User: The target is a Streptomyces protein of peptidase inhibitor family I36: MKARFRKRAGVGVAALLMTVGTAVASAPPASADVSQCPREHVCVWDNDVAYGEPRWKSTGNLYNLHSEHGMVIVNNGVYFPGADHIRFNVTSGGANYQGCLHYPNDPNRDSFIGAVTLNSAVWGPEC

The starting antibody Fv, numbered sequentially along each chain (H: and L:, with target residues unprefixed), is: VH: EVQLQQSGPELVKPGASVKISCKASGYTSTNLFIHWVKQSHGKSLEWVGYTVSLFDYTGYNQKFKSKATLTLDNSSRTAYMELRSLTSEDSAVYYCVRVDVDRGGAPLMYWGQGTTLTVSS VL: DIKMTQSPSSMYASLGERVTITCKASQGINNGLSWFQQKPGKSPKTLIYRTSRLADGVPSRFSGSGSGQDYSLTISSLEYEDMGIYYCLQTNQEPLTFGAGTKLELK

This is the structural model for those sequences.
Amino acid sequence: MKARFRKRAGVGVAALLMTVGTAVASAPPASADVSQCPREHVCVWDNDVAYGEPRWKSTGNLYNLHSEHGMVIVNNGVYFPGADHIRFNVTSGGANYQGCLHYPNDPNRDSFIGAVTLNSAVWGPEC
Amino acid sequence: EVQLQQSGPELVKPGASVKISCKASGYTSTNLFIHWVKQSHGKSLEWVGYTVSLFDYTGYNQKFKSKATLTLDNSSRTAYMELRSLTSEDSAVYYCVRVDVDRGGAPLMYWGQGTTLTVSS
Amino acid sequence: DIKMTQSPSSMYASLGERVTITCKASQGINNGLSWFQQKPGKSPKTLIYRTSRLADGVPSRFSGSGSGQDYSLTISSLEYEDMGIYYCLQTNQEPLTFGAGTKLELK
Repeated sequence: MKARFRKRAGVGVAALLMTVGTAVASAPPASADVSQCPREHVCVWDNDVAYGEPRWKSTGNLYNLHSEHGMVIVNNGVYFPGADHIRFNVTSGGANYQGCLHYPNDPNRDSFIGAVTLNSAVWGPEC
Repeated sequence: EVQLQQSGPELVKPGASVKISCKASGYTSTNLFIHWVKQSHGKSLEWVGYTVSLFDYTGYNQKFKSKATLTLDNSSRTAYMELRSLTSEDSAVYYCVRVDVDRGGAPLMYWGQGTTLTVSS
Repeated sequence: DIKMTQSPSSMYASLGERVTITCKASQGINNGLSWFQQKPGKSPKTLIYRTSRLADGVPSRFSGSGSGQDYSLTISSLEYEDMGIYYCLQTNQEPLTFGAGTKLELK
């Protein structure tokens, strides 16, 4: 199973399978609040719905973060050519996924279910 | 602390090419962001473009796209700007600028010492 | 291209004086503005980034402010070492564009 298959439905409407486990059935849209990511930051929640405060946030890069309960990754950075996108790499479900978070444009966030390791999230150019 | 060392002054003939180097030393990072800026005598600064080492990405000001080629050798931590088909209008001081994204929530710019290019017949 | 208009192009000021230099963008730049100081024969030095943030080692007498199209750099009490040319730079849109500079001289 590829990491993208275990990805929580991100910006799009992707998840028709609401419940693979008990945690997925608990009304995910009502608890998503990415507004708690401060401006100029990349933020990471240790859950797949962005509930509460982000557990990790940085104005720089992030490396080697792990959660057993999913992740949400948000780019709330500022425009600067060469340094305003978050290029990230995760391991989820034994597979590797590389993604790109845009700012100020969508998609500026992504999410993953279950055990997930964010190997790196680094500021860089357009993908 | 990262230091930027640019190659020395160049005196060249019209029509020739020149390659200016910018070496980052003192601290090794995995991702080196280098911008290039032209300063003509008695004129304001002009942005040429940038290179990003980790992603092998190069961006150009369209004004300079036919004039300049920007490259980066990650093994030596050295950025290069090649200027071709030189004319007297290319005479200027050229700066490499390291962009540091790890500070204060916005990129910071650290300037090299400059390389003076004189194009004279 | 975003045009950056600095004012004044040059000025004289006395030690201890409050000095304000302005930079106007031809469109909004969302606080993506930096200020640099250049002394004769030297490379530029970053003073302010992101409109109002001081770079490391820059004295607290320097401050920046502004939003939208209108930005300013203020020296609260001018010192002799503050003589030089000041440039603004917008980073909100490619190509990155500089102001023409403001030369600050001792009266």

Advisor: Every structure and binding effect discussed here is computed, not measured.

User: What does H:T30L/H:V52F/H:V99F do?

Advisor: It comes out far behind in the prediction, with no reliable pose. Originally H:Val52 rests on Pro125, H:Val99 meets Phe80, and H:Thr30 has no steady partner. The added bulk may crowd the interface, but no single substitution can be blamed.

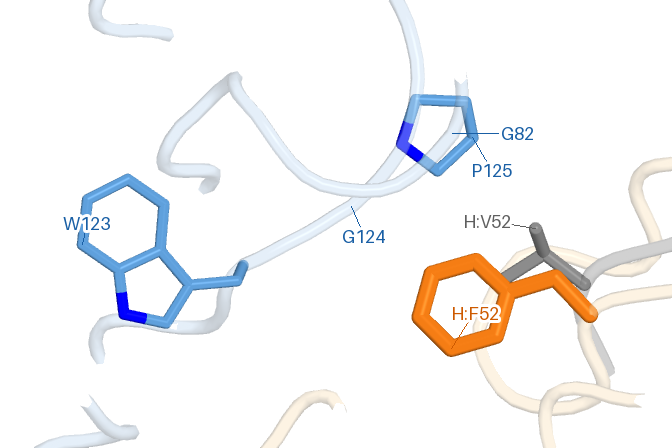
H:V52F near Gly124 and Pro125, with the old side chain gray, the new one orange and target residues blue. Dashes in these pictures mark polar contacts in a single prediction; some don't hold up in repeat predictions, and the text doesn't count them.

User: And L:N30D/L:N92R?

Advisor: This pair comes out ahead in the prediction and becomes the baseline. L:Asn30 has no steady contact, whereas aspartate's negative charge makes a salt bridge with Arg39. L:Asn92 only grazes Tyr79, while the longer arginine lies against it and forms a hydrogen bond. Either or both could explain the gain.

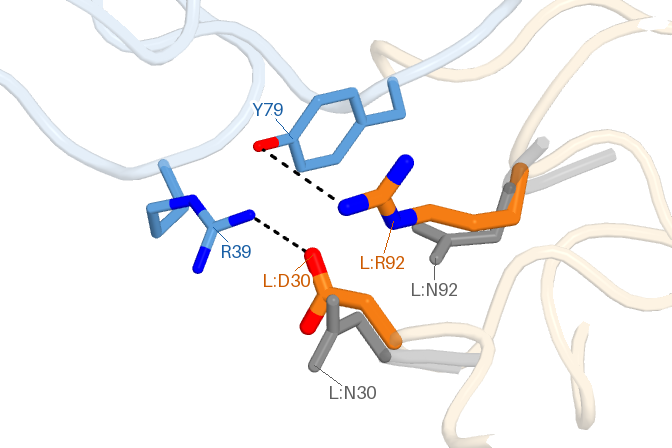
L:N30D and L:N92R with Arg39 and Tyr79.

User: What about H:Y50L/H:Y57L in CDR-H2?

Advisor: The prediction puts it far behind. H:Tyr50 covers Pro81 and Gly82 and hydrogen-bonds to the Gly82 backbone; leucine, lacking a hydroxyl, here just brushes Pro81. H:Leu57 still meets Pro125, though perhaps less snugly than a flat ring. Their shares of the loss are unclear.

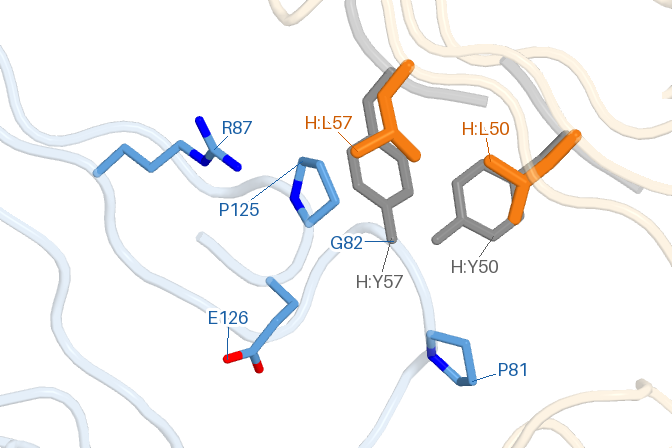
H:Y50L and H:Y57L with Pro81, Gly82 and Pro125.

User: How does H:F55L/L:R92S fare?

Advisor: It lands far behind in the prediction. H:Phe55 spans Arg87, Val122, Gly124 and Pro125, but leucine keeps only Arg87. The short L:Ser92 gives up arginine's hydrogen bond and packing with Tyr79. New contacts from H:Val52 and H:Leu54 apparently cannot compensate.

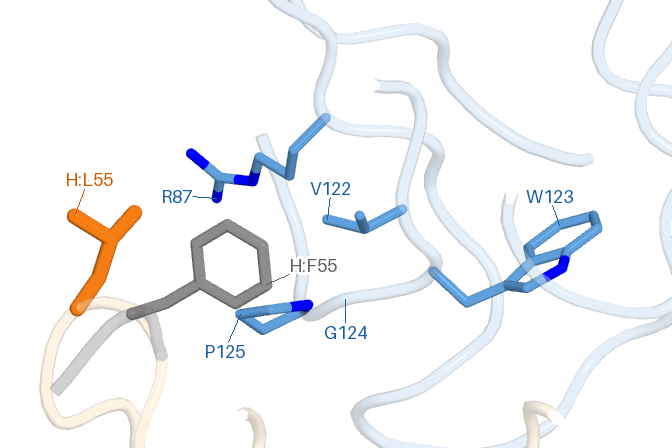
H:F55L with Arg87, Val122, Gly124 and Pro125.

User: Next is H:F33L/H:D102Y/H:G104Y.

Advisor: It comes out about level in the prediction, so the baseline stays. H:Phe33 in CDR-H1 touches Phe80, Gly82 and Ala83; leucine retains only Gly82, and L:Arg92 stops packing against Tyr79. In possible compensation, H:Tyr102 settles on Gly60, which aspartate only skims, H:His35 hydrogen-bonds to the Pro81 backbone, and H:Met109 reaches Phe80. H:Tyr104 finds no steady partner.

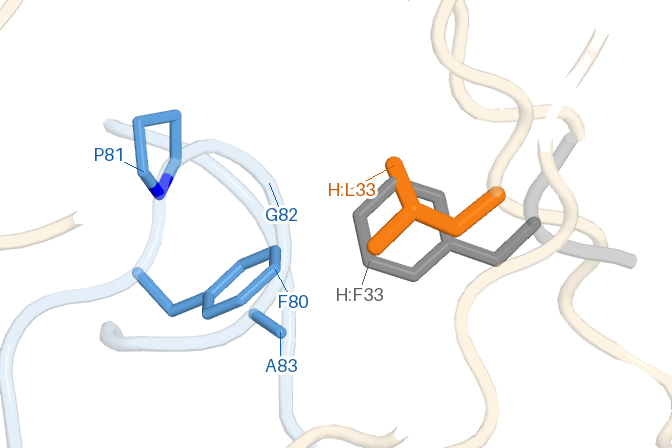
H:F33L beside Phe80, Gly82 and Ala83.

User: What happens with H:V52F/H:Y57Q?

Advisor: This step falls behind in the prediction. Both positions keep Pro125, while H:Phe52 adds Gly124 and H:Gln57 hydrogen-bonds to Arg87. However, H:Tyr50 loses its packing on Pro81. Crowding at 52 or the missing ring at 57 may outweigh the new contacts.

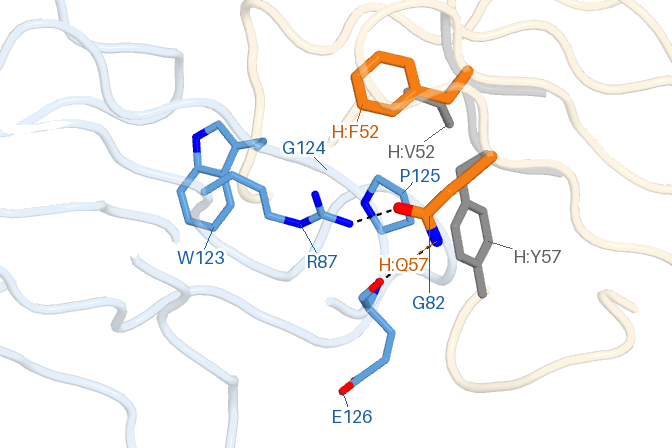
H:V52F and H:Y57Q with Arg87, Gly124 and Pro125.

User: And H:F33N/L:R92N?

Advisor: The prediction is essentially unchanged. H:Asn33 trades the ring's packing for a hydrogen bond to the Gly82 backbone, and H:Met109 picks up Phe80. L:Asn92 hardly reaches Tyr79. Since arginine's contacts can go without a net cost here, the earlier H:F55L/L:R92S loss may owe more to position 55.

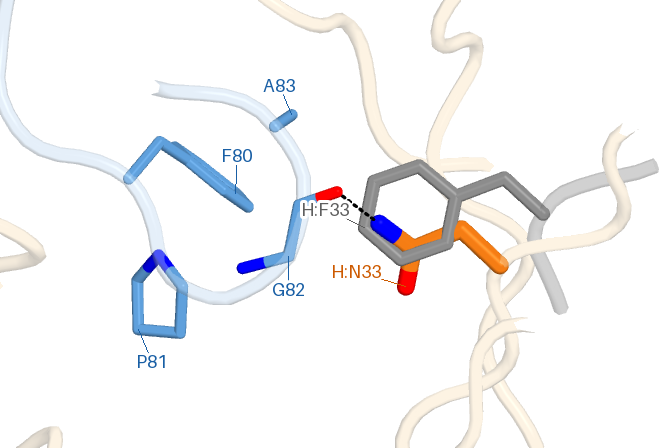
H:F33N with Phe80, Gly82 and Ala83.

User: What does H:G105H/H:A106R do in CDR-H3?

Advisor: It comes out ahead in the prediction and is the new baseline. Both original residues only skim the target. H:His105 now sits against Phe80, Ala83 and Trp123 and hydrogen-bonds to the Ala83 backbone, while H:Asp102 gains a hydrogen bond to Asn61. H:Arg106 merely grazes Phe80, so histidine's polar ring is the likelier contributor, though it is not tested alone.

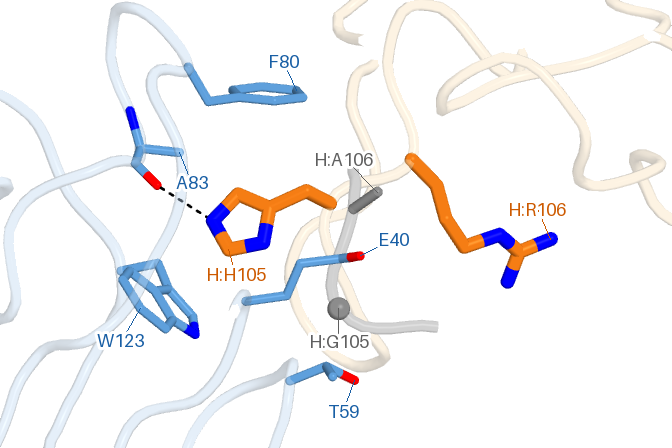
H:G105H and H:A106R near Phe80, Ala83 and Trp123, with the old binder laid onto the new pose.

User: How about H:F33Y/H:Y50L/H:L54G?

Advisor: The trio moves ahead in the prediction and takes over as baseline. H:Tyr33 keeps phenylalanine's contacts with Gly82 and Ala83, adds Trp123, and hydrogen-bonds to that residue's backbone, plausibly through its new hydroxyl. H:Leu50 forfeits tyrosine's hydrogen bond but this time packs against Pro81 and Gly82, so leucine's fit seems to depend on its neighbors. H:Gly54 gives up leucine's contact with Val122. Elsewhere, H:Val52 gains Gly82, and H:His105 leaves Phe80 and is now modelled against Thr59.

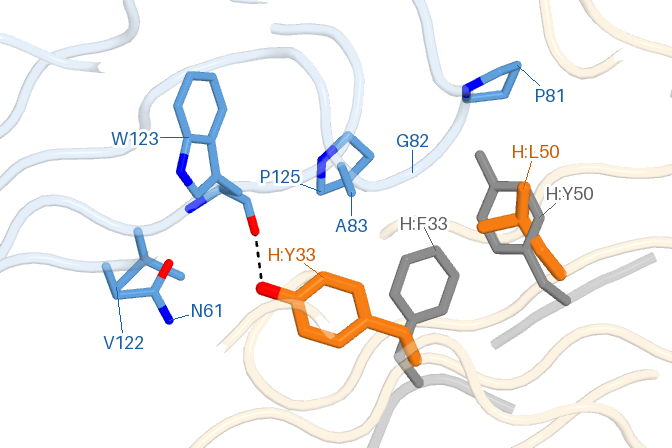
H:F33Y and H:Y50L with Pro81, Gly82, Ala83 and Trp123.

User: What follows from H:Y33V/L:R92L/L:Q93F?

Advisor: It drops far behind in the prediction. The small H:Val33 keeps only Gly82, losing Ala83 and Trp123, and H:Leu50 slips off Gly82. L:Leu92 still lies against Tyr79 but cannot hydrogen-bond to it. L:Phe93 lacks even glutamine's faint touch on Pro81. Thinner coverage around Gly82 and two lost hydrogen bonds are plausible causes.

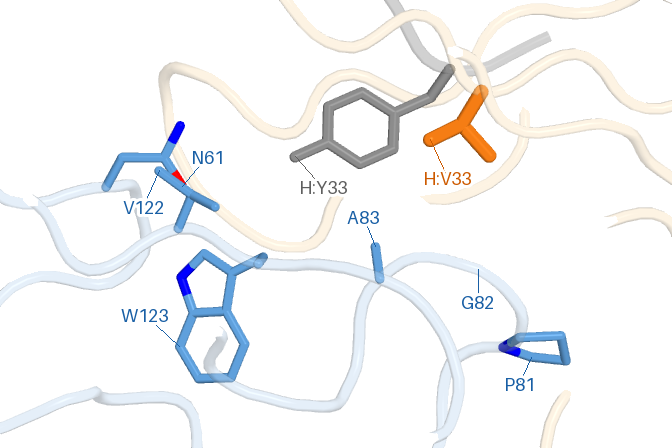
H:Y33V with Gly82, Ala83 and Trp123.

User: And H:H105G/H:L108I?

Advisor: In the prediction it comes out far behind, without a dependable pose. The baseline's H:His105 packs against Thr59 and hydrogen-bonds to it through its own backbone, while H:Leu108 has no steady contact. Glycine might loosen the loop, but with no pose that remains a guess.

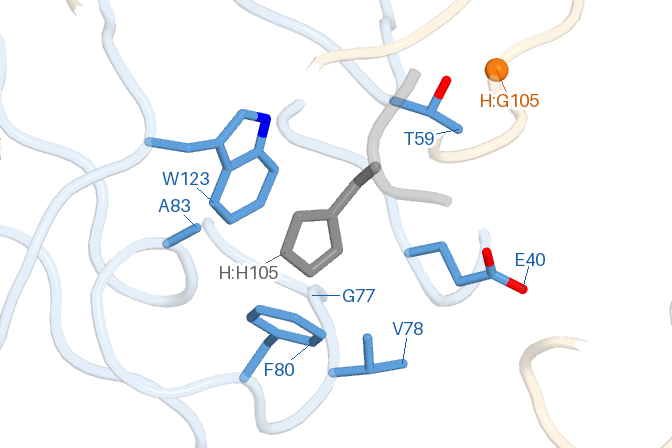
H:H105G near Thr59 and Phe80, with the variant laid onto the earlier design's pose.

User: What about H:H105G/H:R106A/H:L108I?

Advisor: This one draws level with the baseline in the prediction and is not kept. H:Gly105 only brushes Glu40 and Thr59, and H:Ile108 has no steady partner. The backbone of H:Ala106 hydrogen-bonds to Glu40, which arginine scarcely reaches. H:R106A alone separates this from the previous step, so histidine appears dispensable when alanine follows the glycine.

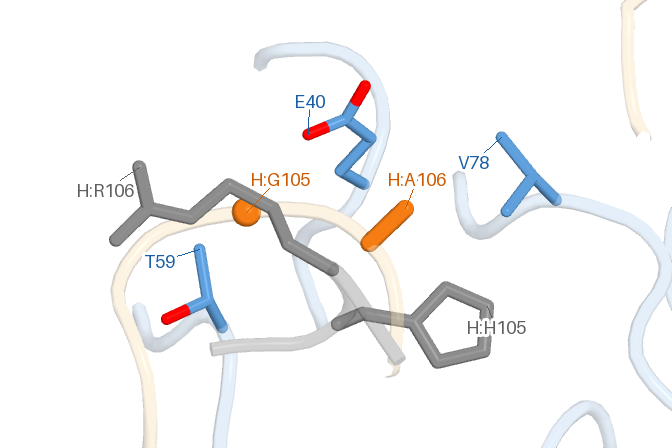
H:H105G and H:R106A near Glu40 and Thr59, with the old binder laid onto the new pose.

User: How does H:D100E/H:R106A compare?

Advisor: It comes out neither ahead nor behind in the prediction. Neither acid at 100 holds the target, and position 106 swaps a faint contact with Glu40 for faint ones with Val78 and Phe80. Arginine's charge seems to add little.

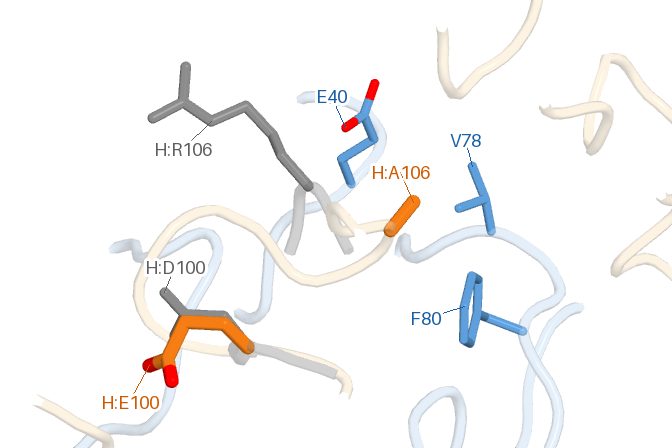
H:D100E and H:R106A with Glu40, Val78 and Phe80.

User: Then H:Y33F/H:H105Y/L:D30N?

Advisor: The prediction leaves it far behind. H:Phe33 keeps Gly82 and Ala83 and touches Gly124, but loses Trp123 and its hydrogen bond. H:Tyr105 meets Val78 instead of Thr59. The neutral L:Asn30 loses the Arg39 salt bridge and most contact with Tyr79. L:Arg50 moves away from Arg39 and pairs with Glu40, but that apparently cannot offset the polar links lost together.

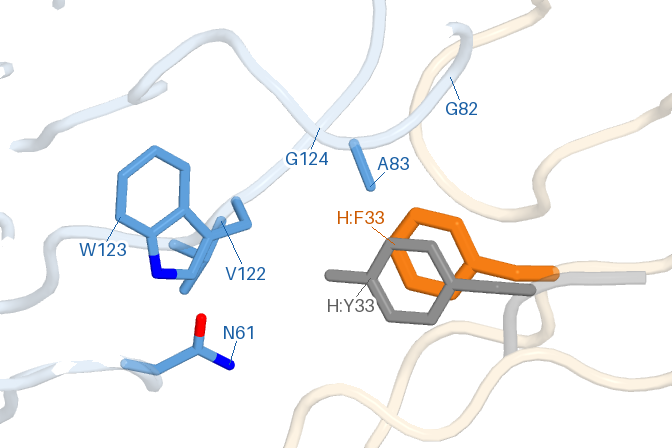
H:Y33F with Gly82, Ala83, Trp123 and Gly124.

User: What does H:S29F/H:R106A give?

Advisor: It roughly ties in the prediction, leaving the baseline in place. Position 29 has no steady contact either way. H:Ala106 rests on Phe80 where arginine only skims Glu40, and H:His105 gains Asp84 and a hydrogen bond to the Val78 backbone. These additions bring no evident benefit.

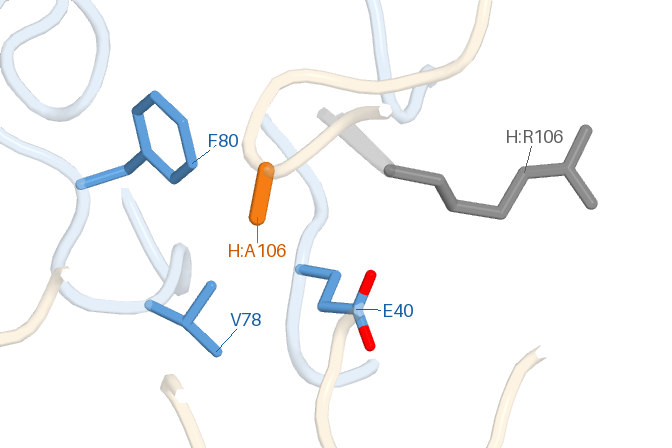
H:R106A with Glu40, Val78 and Phe80.

User: And H:G104E/L:L96R?

Advisor: It comes out far behind in the prediction, and no trustworthy pose emerges. L:Leu96 in CDR-L3 normally presses against Pro81, a nonpolar contact probably ill suited to arginine. H:Gly104 lies lightly by Thr59 and Gly60, where glutamate could also be disruptive.

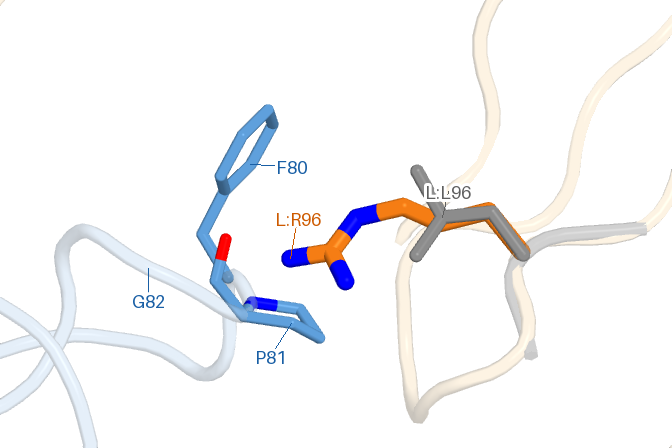
L:L96R near Phe80, Pro81 and Gly82, with the variant laid onto the earlier design's pose.

User: Which design is best overall?

Advisor: The baseline carrying L:N30D/L:N92R, H:G105H/H:A106R and H:F33Y/H:Y50L/H:L54G comes out far ahead of the start in the prediction, with a confidently modelled interface: VH: EVQLQQSGPELVKPGASVKISCKASGYTSTNLYIHWVKQSHGKSLEWVGLTVSGFDYTGYNQKFKSKATLTLDNSSRTAYMELRSLTSEDSAVYYCVRVDVDRGHRPLMYWGQGTTLTVSS VL: DIKMTQSPSSMYASLGERVTITCKASQGIDNGLSWFQQKPGKSPKTLIYRTSRLADGVPSRFSGSGSGQDYSLTISSLEYEDMGIYYCLQTRQEPLTFGAGTKLELK

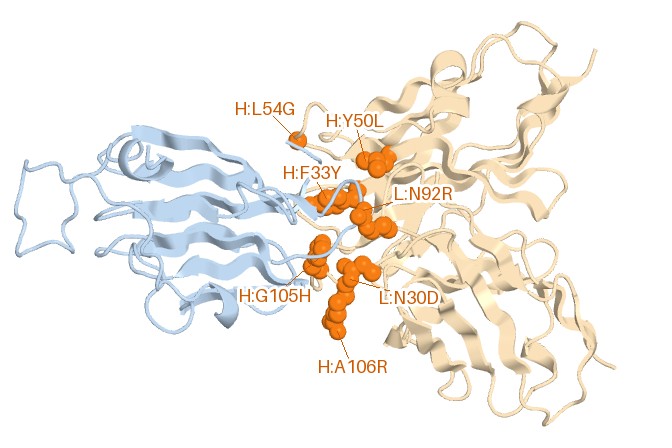
The final complex, with the target pale blue, the binder pale orange and side chains that differ from the start as orange spheres.

User: What does this target want from a binder?

Advisor: The predictions favor close, largely nonpolar coverage of the loop from Val78 to Ala83. H:Val99, H:Pro107 and L:Thr91 meet Phe80, while H:Leu50, L:Leu96 and L:Glu94 meet Pro81. H:Tyr33 links this loop to Trp123 with a ring and a hydrogen bond. Around Pro125, the preference is for aromatic H:Phe55 and H:Tyr57 beside a compact H:Val52.

At the edges, the predictions favor complementary polar groups: L:Asp30 for Arg39, L:Arg53 for Glu40, H:Asp102 for Asn61 and, less strictly, L:Arg92 for Tyr79. H:His105 and H:Arg106 are replaceable together.

They disfavor designs with bulk at H:52 or H:99, lost rings at H:55 or H:57, arginine at L:96, glycine at H:105 beside H:Arg106, or several polar links removed at once. Because the substitutions come in groups, most of these single-position preferences remain inferences.